# Side-chain replacements in an antibody Fv against thioredoxin

The target is thioredoxin from Bacteroidota: MAEFQNILQSGKLVLVDFSAEWCGPCKMMAPVLKEVKERLGDAVTILKVDVDRNPAAARAYEVQGVPTLVLIRSGKTLWRQSGAMPAHQLMQIIQQHS

The starting Fv, numbered sequentially along each chain, is: VH: QVQLQQSGPELVRPGASVKMSCKASGYDITDYEMHWVKQRPGQALEWIGMIDDFYELLTLNQKFRGKATLNVDKSSNTAYMQLSSLTSEDSAVYYCARGYSRLEYWGQGTTLTVSS VL: DIQMTQSPASLSASVGETVTITCRASENIGKIFTWYQQKQGKSPQLLVYNADNLAEGVPSRFSGSGSGTQFSLKINSLQPEDFGGYFCQHSTEDLMTFGGGTKLEVK

Here is the predicted structure of the unmutated complex.
Amino acid sequence: MAEFQNILQSGKLVLVDFSAEWCGPCKMMAPVLKEVKERLGDAVTILKVDVDRNPAAARAYEVQGVPTLVLIRSGKTLWRQSGAMPAHQLMQIIQQHS
Amino acid sequence: QVQLQQSGPELVRPGASVKMSCKASGYDITDYEMHWVKQRPGQALEWIGMIDDFYELLTLNQKFRGKATLNVDKSSNTAYMQLSSLTSEDSAVYYCARGYSRLEYWGQGTTLTVSS
Amino acid sequence: DIQMTQSPASLSASVGETVTITCRASENIGKIFTWYQQKQGKSPQLLVYNADNLAEGVPSRFSGSGSGTQFSLKINSLQPEDFGGYFCQHSTEDLMTFGGGTKLEVK
Repeated sequence: MAEFQNILQSGKLVLVDFSAEWCGPCKMMAPVLKEVKERLGDAVTILKVDVDRNPAAARAYEVQGVPTLVLIRSGKTLWRQSGAMPAHQLMQIIQQHS
Repeated sequence: QVQLQQSGPELVRPGASVKMSCKASGYDITDYEMHWVKQRPGQALEWIGMIDDFYELLTLNQKFRGKATLNVDKSSNTAYMQLSSLTSEDSAVYYCARGYSRLEYWGQGTTLTVSS
Repeated sequence: DIQMTQSPASLSASVGETVTITCRASENIGKIFTWYQQKQGKSPQLLVYNADNLAEGVPSRFSGSGSGTQFSLKINSLQPEDFGGYFCQHSTEDLMTFGGGTKLEVK
């Protein structure tokens, strides 16, 4: 929790992936997030939050379903979306907020 | 066909370090958390920590900070744990296991004996 | 940190009997709770997850129950292969905690 809050306040562009072990579509996002990180490198920091192991974070961001992606800088939510999406679309969104 | 194959038993002297391995097959080791668990003879399981290479997450049980170091080598699909400054209290079986809130796949264990 | 108190520490029973093992969490953990079986000289194996879901391949004579702070594992009509160790477990983002274990021995 403390490290999570430190990263969110770091001034870096952070993409948070809210997920769960029982979530099939969350598994489909794994290769998407991997491609995004490979192409964008240090331009984005990607974090995973397991909603079962961290229900407080899920409540704080009003996560009602998984996967939910939240883009954050300096503690502020810039964009969010529930559901899986392709890598090129996600990279465009990240770049729009860079 | 997920399998975790751990390195063989170790016999070491007090004060030494040891590095043990956990080779994953049937999946890409970077796709899941890898956990490490200690069990002394006849005793309960004790969680050491976990590493998630993709998300660059590393979490250690406070008891093992300064004792255990966790790493992943993507190219060999292998996780490693190094234990330093060994004492007789470190004599145990050490398991690697894959999972998140629950550990679904376990290695066969590596027996470490620290003896003077 | 959350403490997992497992009881009994050991239990003797005969084939065909029904036994119950319990585990108490020091605070409300919902259903984020797991049972493992560990046979002598072997690594642990997943038995029950989310308090009451049987892992793949686990016989229906096993059942888990509970929520919050009180959890139970029930084994109906014990078979010879059921003797061994049993551990409960909970995890958070920062810590994975096991109970002290129960040794189930043949009478």

All structures and outcomes here are computed predictions, not experimental measurements.

## VH T30I and F54L

What happens when VH T30 becomes isoleucine and VH F54 becomes leucine? T30 hydrogen-bonds to target K34, and F54 rests against L33, K34 and K37 on the same helix.

The variant ranks lower than the starting design, which remains the running best. No reliable pose emerges. Isoleucine cannot make the side-chain hydrogen bond and leucine offers less surface than a ring, so either replacement could be responsible.

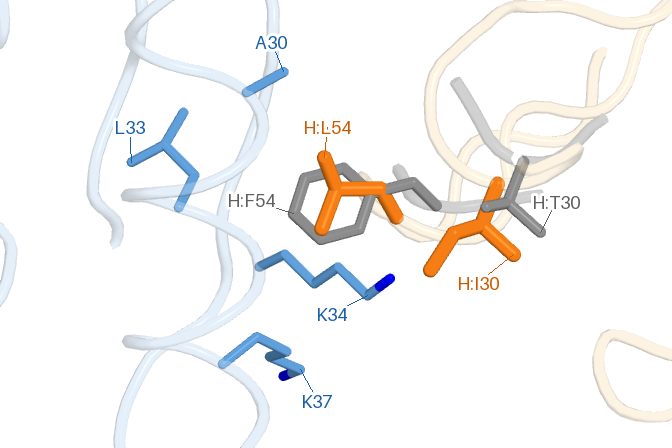
VH T30I and F54L near target A30, L33, K34 and K37, with old side chains gray, new ones orange and target residues blue. Throughout, dashed lines are the polar contacts of just the one model drawn; a bond that most other predictions lack is treated as absent in the text.

## VH G99A

What does a methyl group do at VH G99? This CDR-H3 glycine only grazes target E21.

The modelled interface deteriorates, and glycine stays. The variant's position on the target is uncertain, and so faint a contact explains little. The loop may need a backbone shape that glycine adopts more easily.

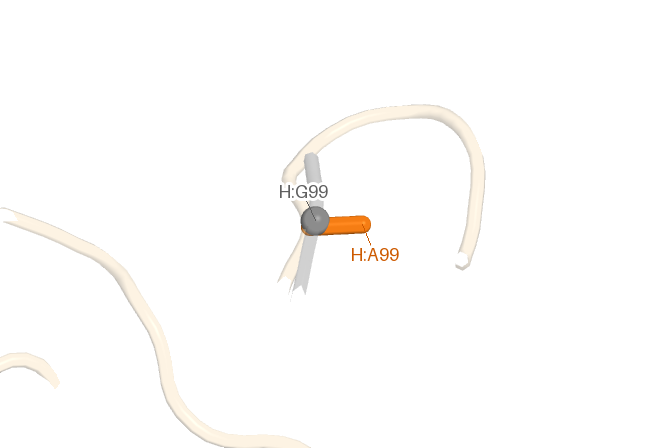
VH G99A laid onto the earlier design's pose, with no target residue close enough to draw.

## VH F54Y

How does tyrosine compare with phenylalanine at VH 54? The existing ring lies against target L33, K34 and K37.

This replacement is expected to reduce affinity and is dropped. The model cannot place the variant with confidence. Tyrosine adds only a hydroxyl, which may crowd the helix or sit unpaired among the hydrocarbon parts of these side chains.

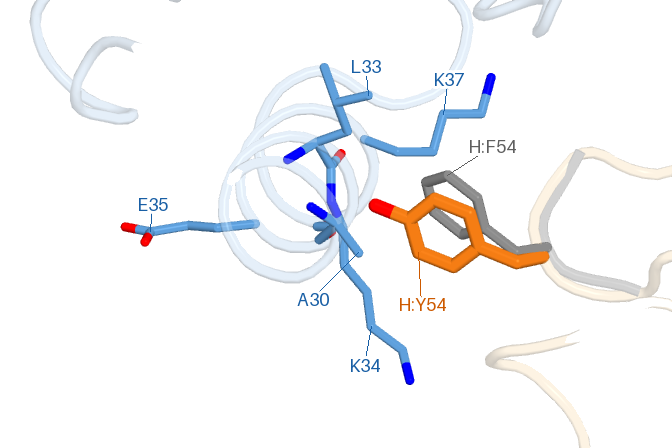
VH F54Y laid onto the earlier design's pose, near target A30, L33, K34, E35 and K37.

## VH Y100K

What follows from a lysine at VH 100? Y100 lies against target E21 and K48, hydrogen-bonding to K48 and, through the backbone, to E21.

The variant ranks lower, so the starting design stands. It has no dependable pose. Although lysine could pair with E21, target K48 and R53 are also near and may repel it.

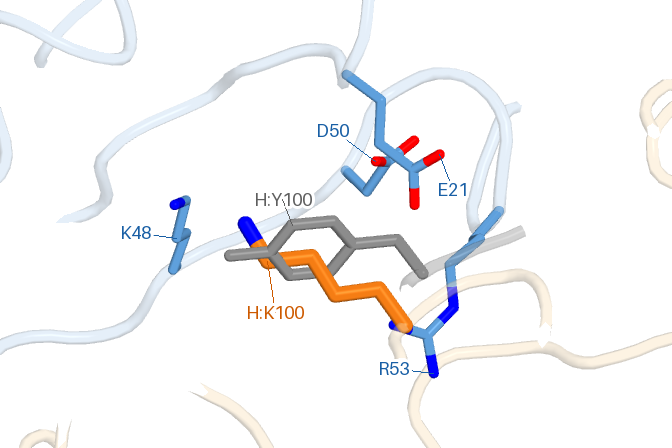
VH Y100K with target E21, K48, D50 and R53.

## VL L95H

What is the effect of histidine in place of VL L95? This CDR-L3 leucine has no lasting contact with the target.

The modelled interface improves, and the variant becomes the running best. H95 makes no lasting contact either. Elsewhere, VH E104 now sits near target E21, a normally unfavorable meeting of like charges. The contacts do not explain the gain, which may come indirectly from how the loops settle.

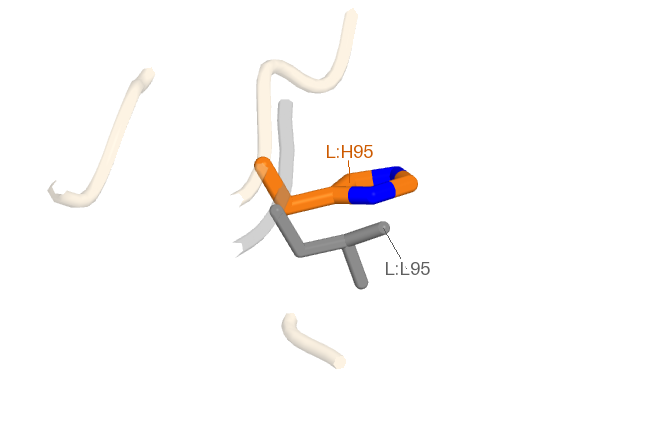
VL L95H, with no target residue close enough to draw.

## VH Y55W

How does tryptophan fare at VH 55? In the starting design, Y55 lies along the target strand carrying I46, L47 and K48 and hydrogen-bonds to D17.

The replacement is expected to reduce affinity sharply, and tyrosine is kept. No trustworthy pose is found. The broader double ring probably fits poorly against the strand, and it lacks tyrosine's hydroxyl.

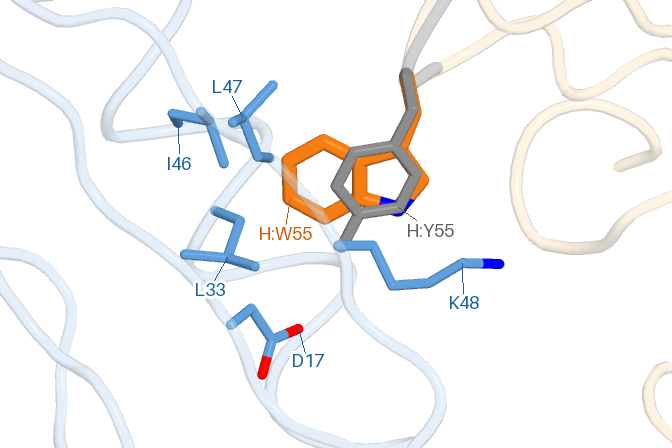
VH Y55W laid onto the earlier design's pose, near target D17, L33, I46, L47 and K48.

## VH R102F

What comes of exchanging a charge for a ring at VH 102? R102 lies against target E21 and forms a salt bridge with it.

The modelled interface improves greatly, making this the running best. F102 stays against E21 and forms a backbone hydrogen bond to it. VL Y49 now meets target W22 and VH D31 meets target A30, while VH S101 loses a side-chain hydrogen bond to E21. An exposed salt bridge is often worth little because water competes for both charges, and the ring probably allows closer packing around E21 and W22.

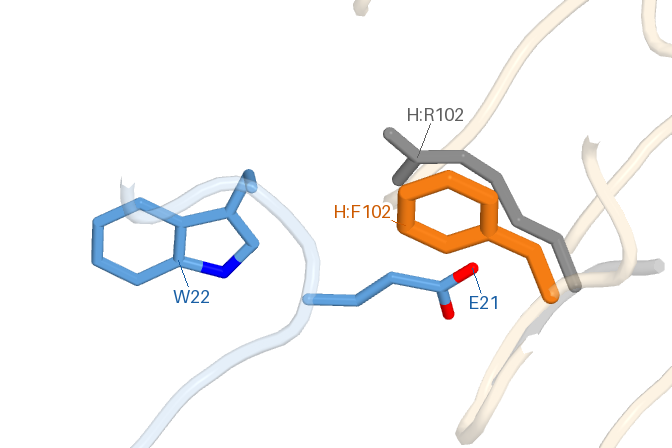
VH R102F with target E21 and W22.

## VH F102P

What does proline do at the same position? VH F102 touches target E21 and hydrogen-bonds to it through the backbone.

The variant ranks far lower, and F102 is retained. Its binding mode is unresolved. Proline removes the aromatic surface, has no backbone NH to donate and restricts the loop's shape, any of which could matter.

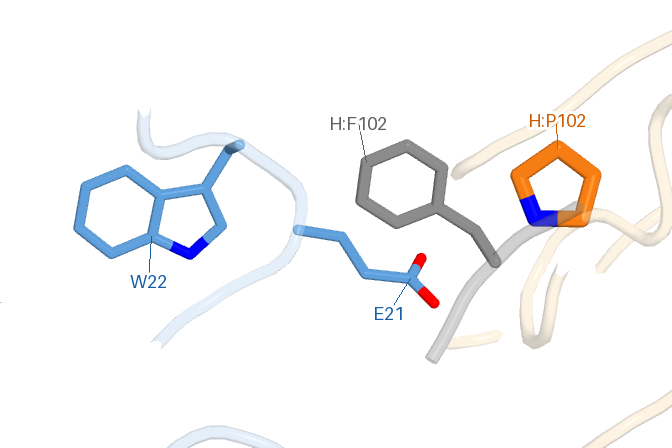
VH F102P with target E21 and W22.

## VH S101K

How does a long, positive side chain behave at VH 101? S101 sits against target R53 and makes a backbone hydrogen bond to E21.

A large reduction in affinity is expected, so serine stays. The variant finds no convincing pose. Lysine probably needs more room than serine leaves, and it brings a like charge toward R53.

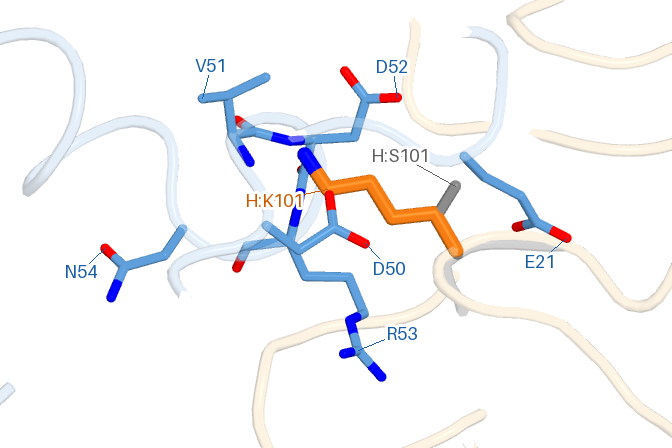
VH S101K laid onto the earlier design's pose, near target E21, D50, D52, R53 and N54.

## VH F54D and VL E93D

What results from aspartate at both VH 54 and VL 93? F54 covers target L33, K34 and K37, while E93 touches target R53 and N54 and hydrogen-bonds to N54.

The modelled interface deteriorates badly, and neither replacement is kept. The pose is uncertain. Nearby lysines might attract D54, but it cannot cover L33 as a ring does, and the shorter D93 may fall short of N54. Their separate effects are unknown.

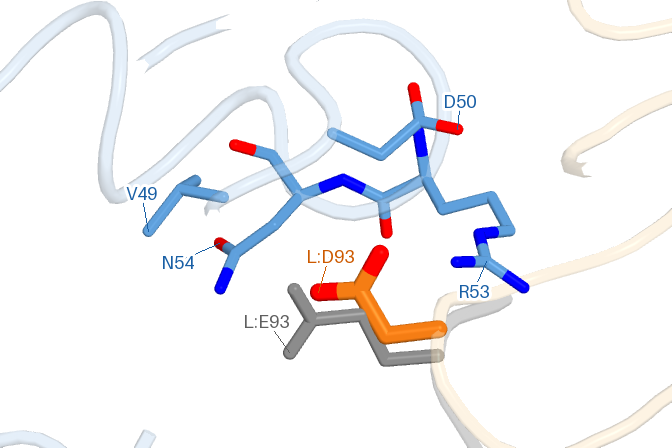
VL E93D laid onto the earlier design's pose, near target V49, D50, R53 and N54.

## VH D52L and G99E

What happens with leucine at VH 52 and glutamate at VH 99? VH D52 forms a salt bridge with target K48, and G99 just brushes target E21.

This pair ranks far below the running best and is discarded. The model settles on no clear arrangement. Leucine takes a charge partner from K48, while glutamate puts bulk and a like charge beside E21. Either or both could account for the loss.

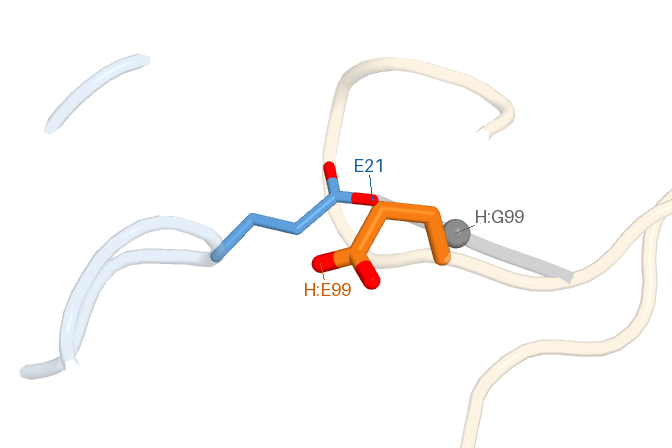
VH G99E laid onto the earlier design's pose, near target E21.

## VH Y100S and VL I32S

What do serines do at VH 100 and VL 32? Y100 now lies against target E21, K48 and R53, with a backbone hydrogen bond to E21. I32 touches target D52.

Together they are expected to enhance affinity, and both enter the running best. S100 keeps the backbone bond and adds side-chain hydrogen bonds to target E21 and D50, while S32 bonds to the backbone of target D52. VH S101 and F102 lose their backbone bonds to E21. Small hydroxyl side chains plausibly suit this acidic patch, though this variant cannot divide the credit.

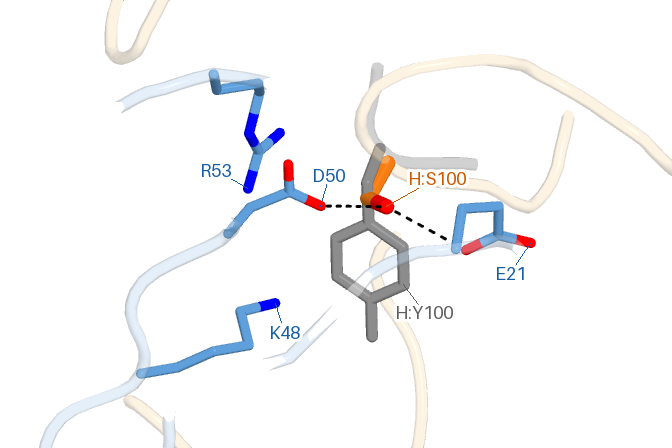
VH Y100S with target E21, K48, D50 and R53.

## VH F54K and VL S32I

How does lysine at VH 54 fare alongside isoleucine at VL 32? F54 now touches target I46 as well as L33, K34 and K37. S32 hydrogen-bonds to the backbone of target D52.

The modelled interface deteriorates severely, leaving the running best unchanged. The variant cannot be placed reliably. K54 would bring a positive charge to a partly nonpolar patch flanked by lysines, a likely problem, although the loss of serine's hydroxyl is not tested separately here.

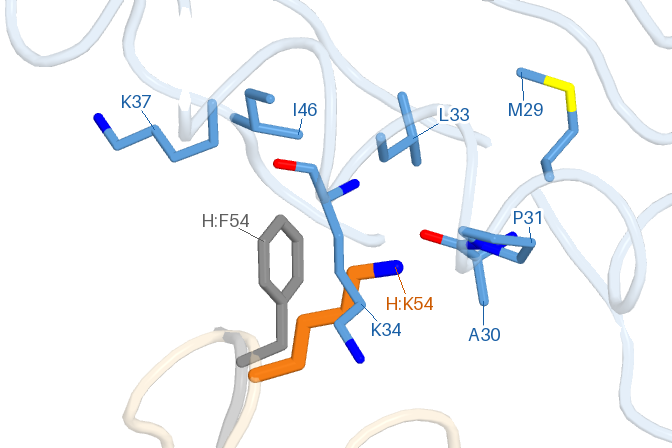
VH F54K laid onto the earlier design's pose, near target A30, L33, K34, K37 and I46.

## VH Y32E

What changes when VH Y32 becomes glutamate? This CDR-H1 tyrosine leans on target K27.

The variant ranks about level with the running best, which keeps tyrosine. E32 still touches K27 and forms a salt bridge with it, but also approaches the negative target E21. Attraction and repulsion may roughly cancel.

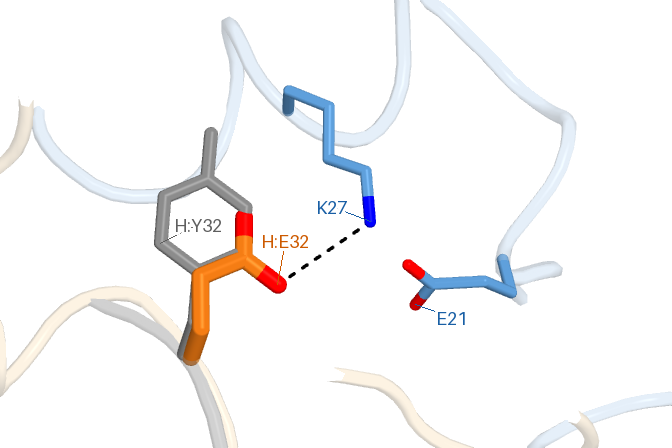
VH Y32E with target E21 and K27.

## VH S101R and VL S32V

What is the effect of arginine at VH 101 with valine at VL 32? S101 rests against target R53, and S32 bonds to the backbone of target D52.

The combination is expected to reduce affinity greatly and is not carried forward. No credible pose results. As with S101K, a long, positive side chain beside R53 is a plausible cause, but a contribution from valine cannot be excluded.

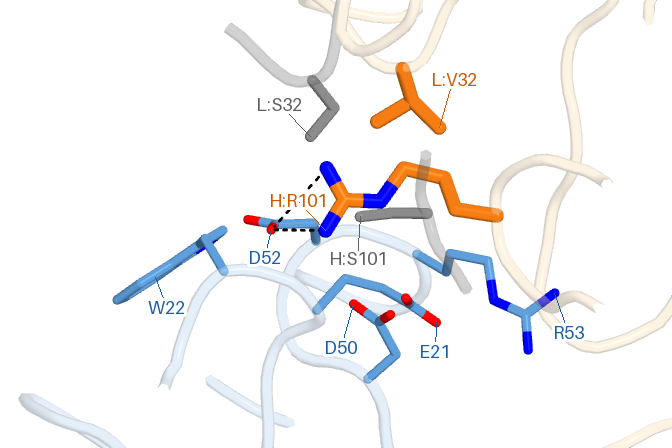
VH S101R and VL S32V with target E21, W22, D50, D52 and R53.

## VL S32N and S91N

How do asparagines compare with the serines at VL 32 and 91? S32 hydrogen-bonds to the backbone of target D52, and S91 touches target R53.

The variant ranks lower, so both serines remain. N32 keeps the hydrogen bond and also lies against D52, while N91 still touches R53. These contacts do not explain the decline, though the larger amides may crowd the target loop.

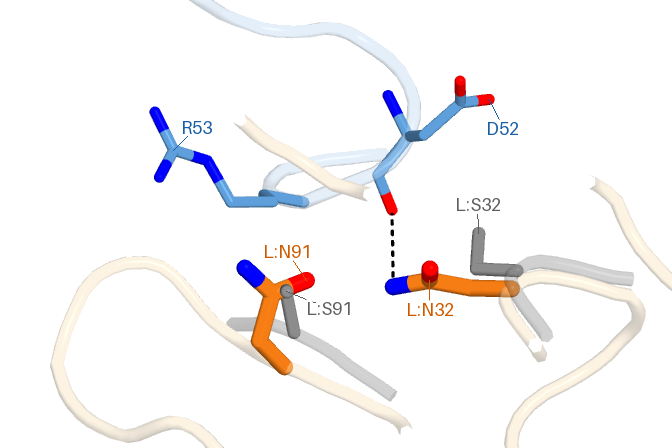
VL S32N and S91N with target D52 and R53.

## VL S32I

What does isoleucine alone do at VL 32? The serine there makes a hydrogen bond to the backbone of target D52.

Expected affinity is essentially unchanged, and the running best keeps serine. I32 rests against D52 instead, and VL E93 gains a backbone-to-backbone hydrogen bond with target R53. Since either residue serves here, VH Y100S probably supplied the gain in the double-serine variant, and VH F54K probably caused the loss when paired with S32I.

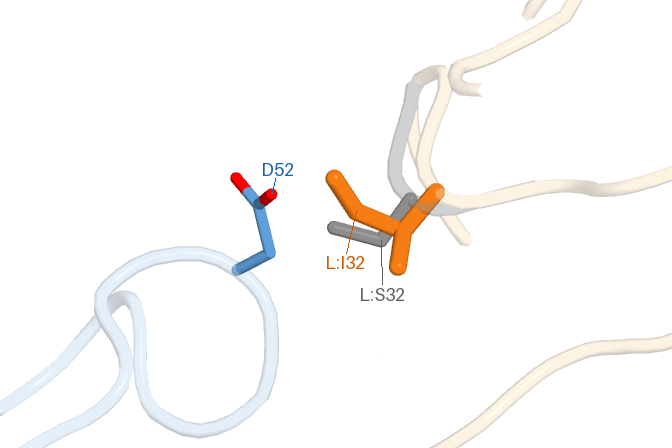
VL S32I with target D52.

## The resulting design

The overall best carries VH Y100S and R102F with VL I32S and L95H. It ranks far higher than the starting design, and its interface is predicted with confidence.

Its sequence is: VH: QVQLQQSGPELVRPGASVKMSCKASGYDITDYEMHWVKQRPGQALEWIGMIDDFYELLTLNQKFRGKATLNVDKSSNTAYMQLSSLTSEDSAVYYCARGSSFLEYWGQGTTLTVSS VL: DIQMTQSPASLSASVGETVTITCRASENIGKSFTWYQQKQGKSPQLLVYNADNLAEGVPSRFSGSGSGTQFSLKINSLQPEDFGGYFCQHSTEDHMTFGGGTKLEVK

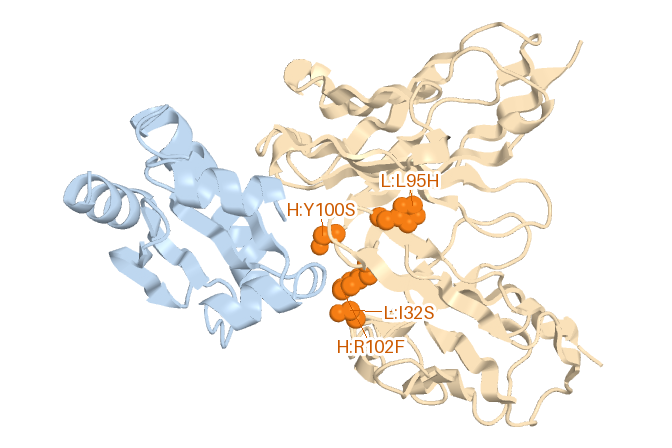
The whole final complex, with the target pale blue, the binder pale orange and side chains that differ from the start as orange spheres.

## What does this target want from a binder?

The predictions favor acidic partners for the target's positive residues: VH D28 and D31 at K34, supported by VH T30, then VH E33 at K48 and R53, and VH D52 at K48. These pairings appear in both the starting and final models, though none is tested alone.

They also favor particular rings. VH F54 covers target L33, K34, K37 and I46, and every variant replacing it ranks lower, even with tyrosine. VH Y55 suits the I46–K48 strand better than tryptophan. Around target E21 and W22, where VL Y49 also lies, phenylalanine at VH 102 gives the largest modelled gain.

The rest of the CDR-H3 contact does best with small residues: glycine at VH 99, serine at VH 100 to hydrogen-bond with target E21 and D50, and serine at VH 101 against R53. VL S91 and E93 also meet R53, with E93 reaching N54. VL 32 accepts serine or isoleucine, VH 32 accepts tyrosine or glutamate, and histidine is favored at VL 95 for no evident reason.

The predictions argue against proline at VH 102, charged side chains at VH 54, and long, positive ones at VH 100 or 101, near target K48 and R53.